# Changing a minibinder for UPF0342 protein ANASTE_00866

The target is UPF0342 protein ANASTE_00866, from Anaerofustis.

Target sequence: MNVYDKANDLAKAIKESDEFKRYKDAAVKVDQNEEHKKMIKNFMDFQYEFYLAQMKGEQPDEKRVEEFNVLYSTISNITDIKEFMEAQMYFARLMEDIQKTVAEASDTGLAFLNELVGK

Starting binder: SEEAERKIERFLAMLPKEVRQFLEDNPDLLEKVKRAIRSGAREDFEEAVDLLRERTGDIMMAELIIWFDRRAL

Computed backbone of the complex, before any changes:
Amino acid sequence: MNVYDKANDLAKAIKESDEFKRYKDAAVKVDQNEEHKKMIKNFMDFQYEFYLAQMKGEQPDEKRVEEFNVLYSTISNITDIKEFMEAQMYFARLMEDIQKTVAEASDTGLAFLNELVGK
Amino acid sequence: SEEAERKIERFLAMLPKEVRQFLEDNPDLLEKVKRAIRSGAREDFEEAVDLLRERTGDIMMAELIIWFDRRAL
Repeated sequence: MNVYDKANDLAKAIKESDEFKRYKDAAVKVDQNEEHKKMIKNFMDFQYEFYLAQMKGEQPDEKRVEEFNVLYSTISNITDIKEFMEAQMYFARLMEDIQKTVAEASDTGLAFLNELVGK
Repeated sequence: SEEAERKIERFLAMLPKEVRQFLEDNPDLLEKVKRAIRSGAREDFEEAVDLLRERTGDIMMAELIIWFDRRAL
């Protein structure tokens, strides 16, 4: 059994999945609209900013939270952006499931090694 | 436990007003979100997201719950 041939088969299956097709189609539509791309980028930048604040145990800046609230209100009525966000979420779930399955192949079952890698 | 409760408090403070109000009006959903934050488990976040989407049809609210699990990045 050639591991690399199976990896290529998996890659092909991912490209042919409904999840990827939805994600690609939604991404192409967003790509045609510069304002929508900018809104999506800003939304993701806020999410990352707040994620970092949470990891640092810091309260979010109230002005930034209000700016995020305004952006949310704006994009919550834009169908193309909502469809992109939904497709991205489901594709991410597929990829995480695949990564989990692949990672399980490296599990030796040894408690010592599992402790070292934080399992 | 104290760390988890502070994470929950910060998370709720980051939410748009509309989303925070919705969770407060739906305490069973709010508790699922809190459980997900406490556990850090992907499955708990997915459960909360799926329920929120089912009740509202609003994927944008569901996306906000994923903040603390940035596995898609």

Every structure and binding outcome here comes from computation rather than experiment.

## A13I and M14H

True or false: A13I with M14H would cost the starting binder some predicted binding.

True, a great deal. In the binder's first helix, A13 grazes target Q59, P60 and V65, while M14 rests against F50, Q54 and P60. The variant cannot be placed reliably. Polar histidine may suit that partly oily patch poorly, though isoleucine's bulk could also matter.

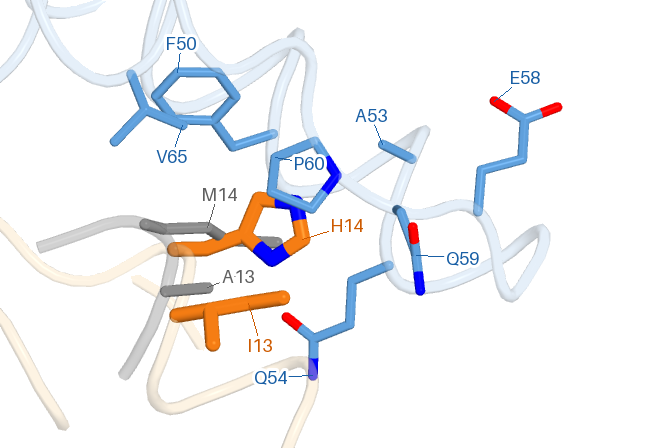
A13I and M14H near target F50, Q54 and P60, with old side chains gray, new ones orange and target residues blue. Only one of the repeated predictions is pictured each time, with dashes for its possible hydrogen bonds; the description keeps to bonds found in a majority of the models.

## I59E and L73D

Are I59E and L73D predicted to harm or help the complex?

They help greatly, and this design becomes the current lead. In binder helix 5, I59 lies against target K82, E86 and M89. Glutamate forms a salt bridge with target R22, despite sitting near the like-charged E86. The pose shifts, with binder D58 pairing with target K82 while K7 and R10 lose hydrogen bonds to target Q54. Binder position 73 makes no lasting contact either way, but the credit cannot be divided.

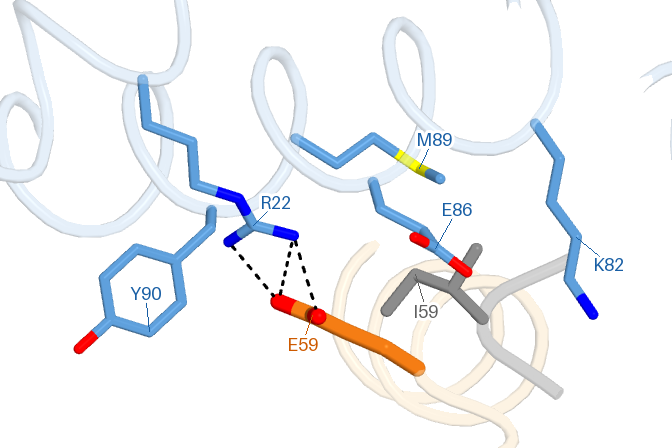
I59E among target R22, K82, E86, M89 and Y90.

## E18P and R70K

If we introduced E18P and R70K, should we expect the binder to improve?

No, expect a decline. Binder position 18 touches target Y72 before and after, and lysine at 70 keeps arginine's salt bridges to target E96 and D97. The contacts do not explain the loss, though proline might strain helix 2.

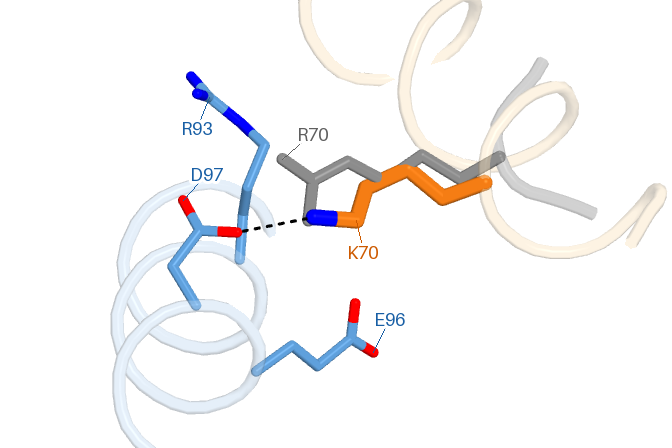
R70K beside target R93, E96 and D97.

## A4E and K17R

Before A4E and K17R go on the order sheet, do they hurt predicted binding?

Yes, badly. Binder position 4 has no lasting target contact in either form. Arginine at 17 keeps the backbone hydrogen bond with target N69 and adds a salt bridge to E66, so the contacts leave the drop unexplained.

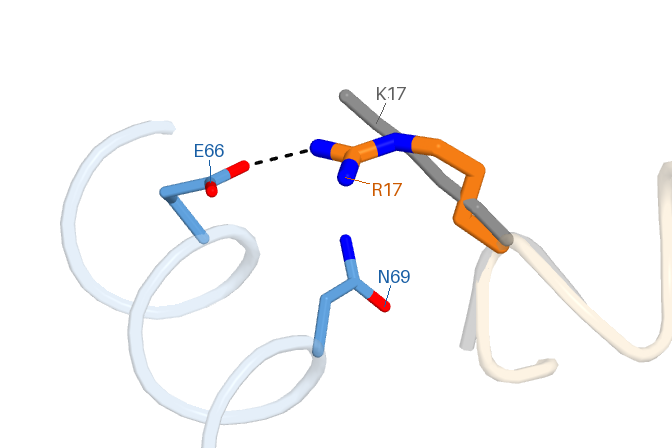
K17R beside target E66 and N69.

## A36V

Is the binder predicted to bind better with A36V?

No, much worse. A36, in binder helix 3, has no stable contact with the target, yet valine leaves the binding position uncertain. Its branched side chain may disturb the binder's own fold.

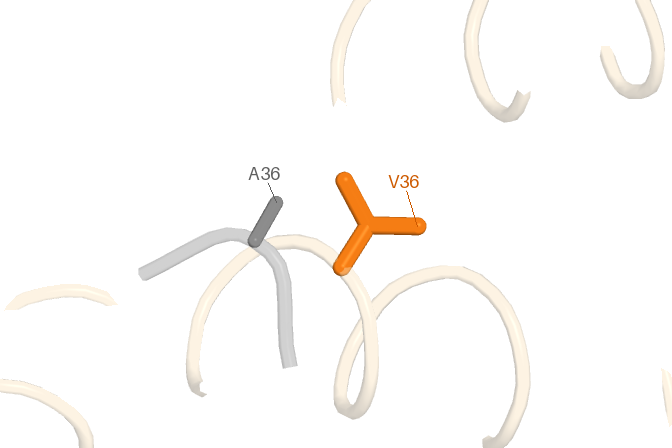
A36V laid onto the earlier pose, with no target residue close enough to draw.

## L15W

Does L15W reduce the binder's predicted affinity?

Yes, sharply. L15 sits in a binder loop and only brushes target N69. With tryptophan, no dependable complex emerges, perhaps because the large ring displaces the loop.

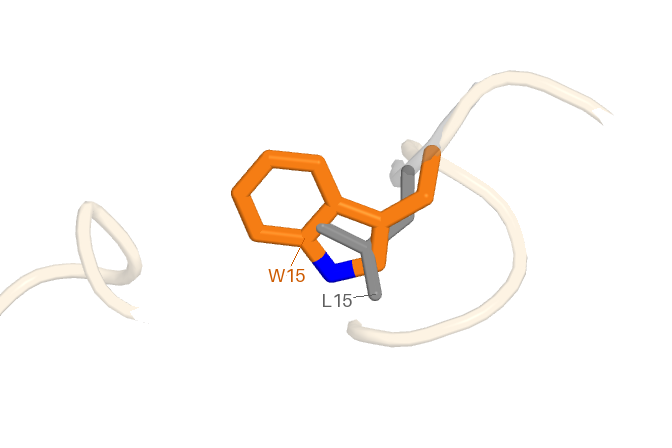
L15W, with no target residue close enough to draw.

## K17Y and V19D

True or false: K17Y with V19D would weaken predicted binding.

True, severely. In binder helix 2, K17 contacts target N69 and V19 leans on Y72. The variant has no trustworthy placement. Aspartate is probably a poor partner for that aromatic ring, but the new tyrosine may share the blame.

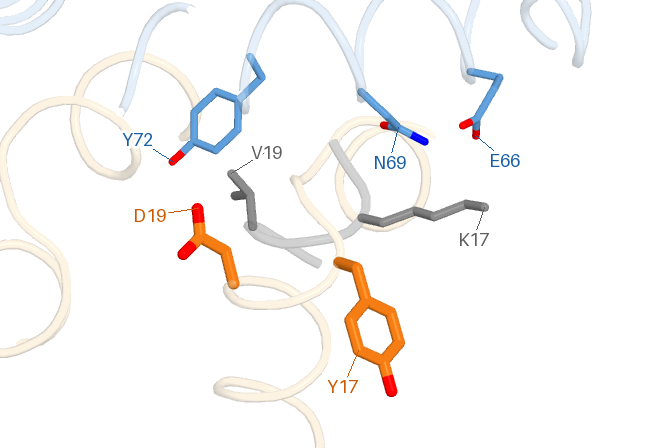
K17Y and V19D laid onto the earlier pose, near target E66, N69 and Y72.

## E59Q and E63P

Are E59Q and E63P harmful or helpful to the modelled complex?

Very harmful. Binder E59 pairs with target R22, while E63 pairs with R93 and lies against M89 and Y90. The variant finds no reliable fit. Both charges are gone and proline may break helix 5, so neither change can be singled out.

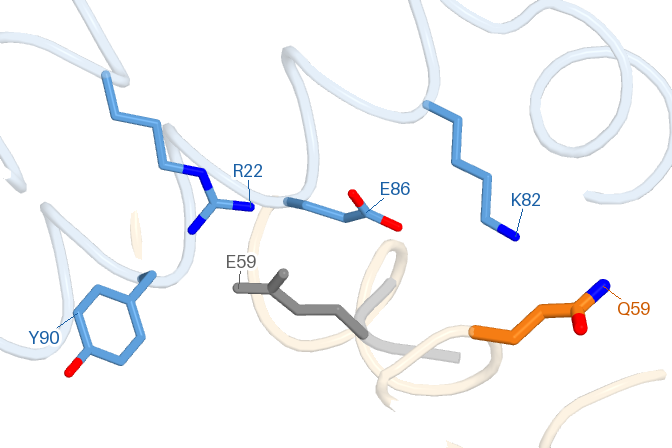
E59Q laid onto the earlier pose, near target R22, K82, E86 and Y90.

## F68R

Should we expect an improvement if we introduced F68R?

No, expect a steep decline. The binder's F68 nestles against the target's F50 and F68, and arginine leaves no convincing arrangement. Burying a charge among these aromatic rings is probably costly.

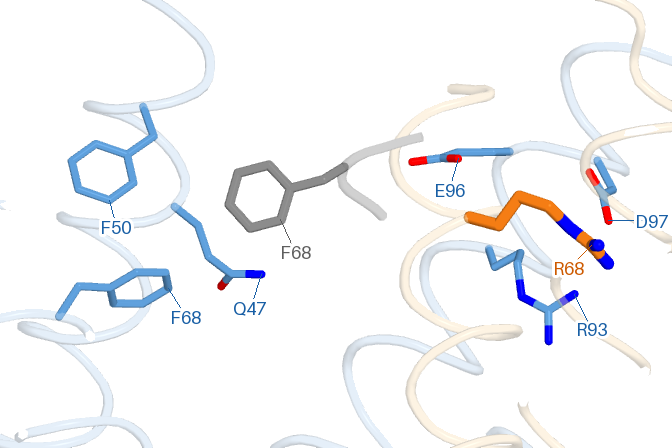
Binder F68R laid onto the earlier pose, with target Q47, F50 and F68.

## E9G and R10Q

Before we order E9G with R10Q, is the pair predicted to hurt binding?

Yes, heavily. Binder E9 skims target Q59 and R10 rests on G57, both in a target loop. The variant's placement is unreliable. Glycine may loosen binder helix 1, or glutamine may lack arginine's reach.

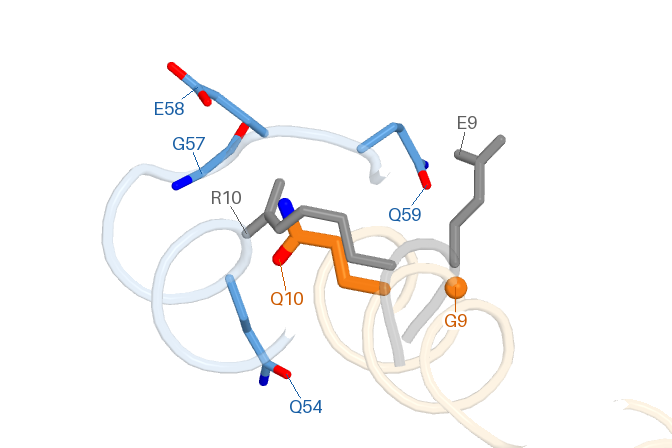
E9G and R10Q laid onto the earlier pose, near target Q54, G57, E58 and Q59.

## M60W

Does the binder bind better with M60W, according to the prediction?

No, far worse. Binder M60 fills a pocket lined by target F43, Y72, I75, K82, M85 and E86. Tryptophan yields no credible complex, suggesting that the pocket suits a slim, flexible, nonpolar chain.

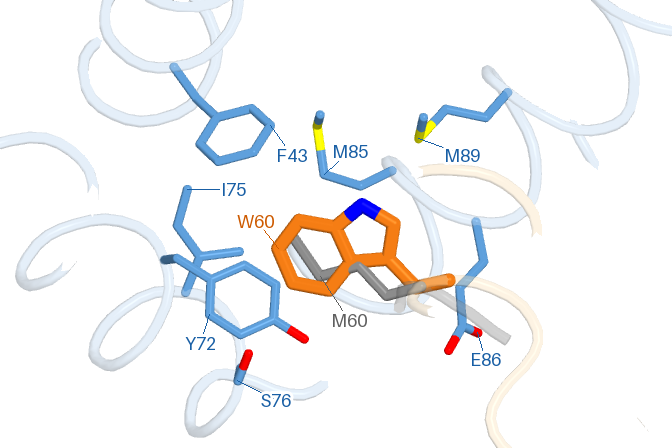
M60W among target F43, Y72, I75, M85 and E86.

## V19L

Does V19L lower the computed affinity?

Yes, greatly. Binder V19 touches target Y72, and with leucine the binder cannot be positioned with confidence. Both are hydrophobic, so size and shape probably matter here.

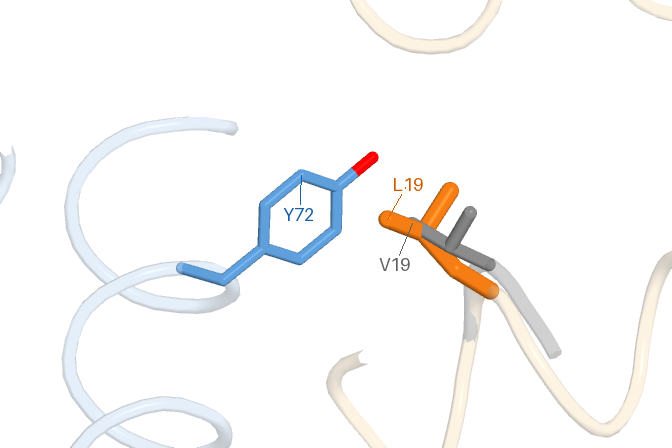
V19L laid onto the earlier pose, beside target Y72.

## K7R

True or false: K7R would cost the binder some predicted binding.

False; it gains, and the current lead now carries K7R alongside I59E and L73D. Binder K7 has no lasting contact since the pose shifted, whereas R7 makes a backbone hydrogen bond with target Q54. Binder R10 regains its own bond to Q54, and A13 and M14 settle against target P60 and A53, respectively. Arginine appears to help seat helix 1.

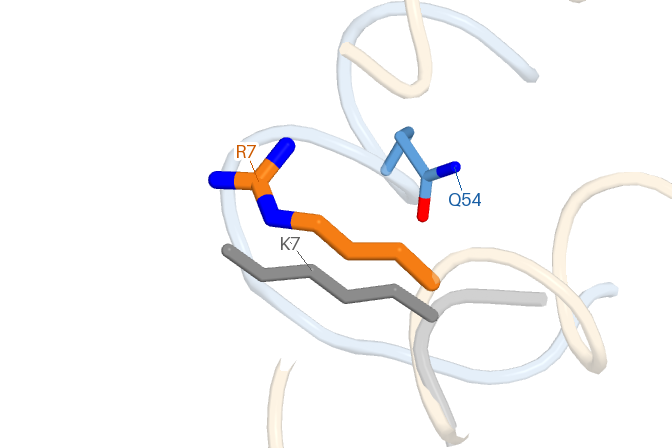
K7R beside target Q54.

## D69A

Is D69A expected to be harmful or helpful?

Helpful, and it joins the current lead. Neither residue at binder position 69 holds a target contact, so the effect is probably indirect, perhaps because alanine steadies helix 5. Binder R42 gains hydrogen bonds to target T101 and the D97 backbone, while binder R10 and I66 lose touch with target Q59 and R93, respectively.

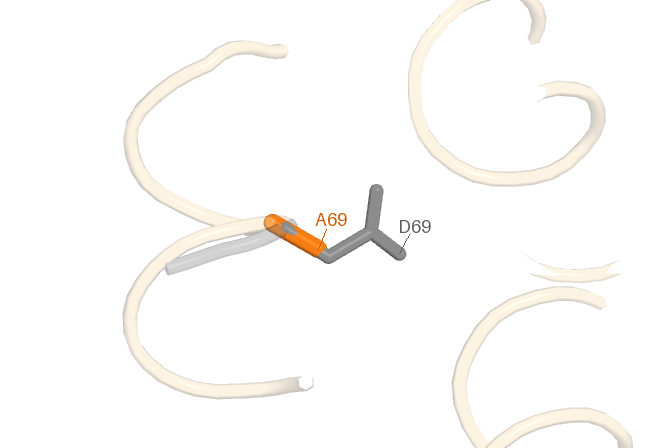
D69A, with no target residue close enough to draw.

## F11Y and M60Q

If we introduced F11Y and M60Q, should the binder improve?

No, expect a large decline. Binder F11 only grazes target Q54, while M60 occupies the pocket around target F43, I75 and M85. No reliable complex results. Glutamine is slim but polar, which probably suits the pocket poorly, although F11Y may contribute.

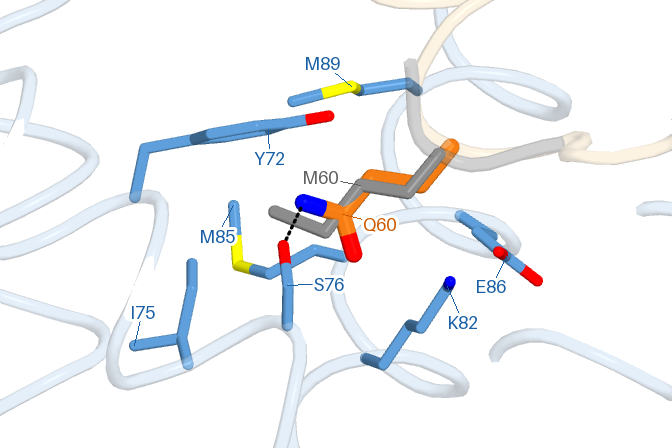
M60Q among target Y72, I75, K82, M85 and E86.

## E59Y

Before E59Y goes on the order sheet, does it hurt predicted binding?

Yes, binding is expected to suffer. Tyrosine still touches target E86 and removes the like-charge pairing there, but gives up the salt bridge to R22. Binder R7 and R10 also lose their hydrogen bonds to target Q54. The bridge seems worth more than the repulsion costs.

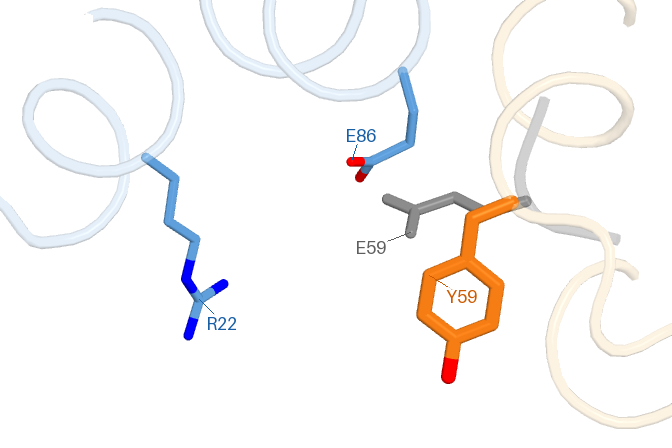
E59Y beside target R22 and E86.

## The resulting design

The best design carries K7R, I59E, D69A and L73D. It is predicted to bind far better than the start, with a confidently modelled interface.

Final binder: SEEAERRIERFLAMLPKEVRQFLEDNPDLLEKVKRAIRSGAREDFEEAVDLLRERTGDEMMAELIIWFARRAD

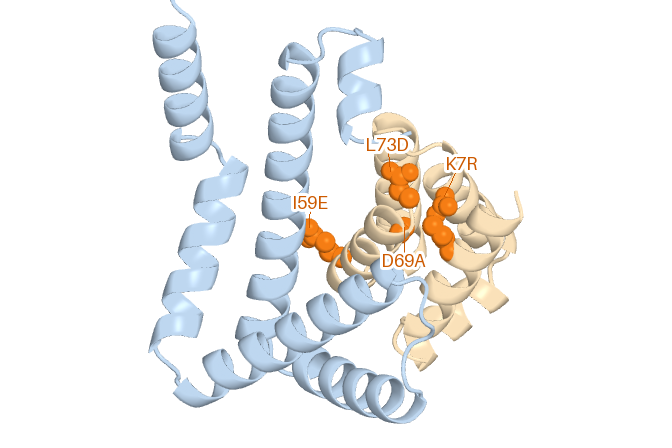
The final complex, with the target pale blue, the binder pale orange and changed side chains as orange spheres.

## What does this target want from a binder?

The predictions favor a hydrophobic center on binder helix 5: methionine at 60 in the pocket of target F43, Y72, I75 and M85, and phenylalanine at 68 against target F50 and F68. Binder L64 and W67 extend this surface, though neither is tested. Compact valine at 19 suits target Y72, and binder M14 covers target F50 and P60.

Around that center, they favor complementary charges and hydrogen bonds: glutamate at 59 for target R22 and arginine at 7 for Q54. Binder D58, E63 and R70 also pair with target K82, R93 and E96/D97, respectively. Alanine at 69 is preferred to aspartate without touching the target.

They disfavor extra bulk at binder positions 15, 19, 36 and 60, and a positive charge at 68. Proline or glycine in helices and polar residues at 14, 19 or 60 also look risky, though these appear only in paired changes.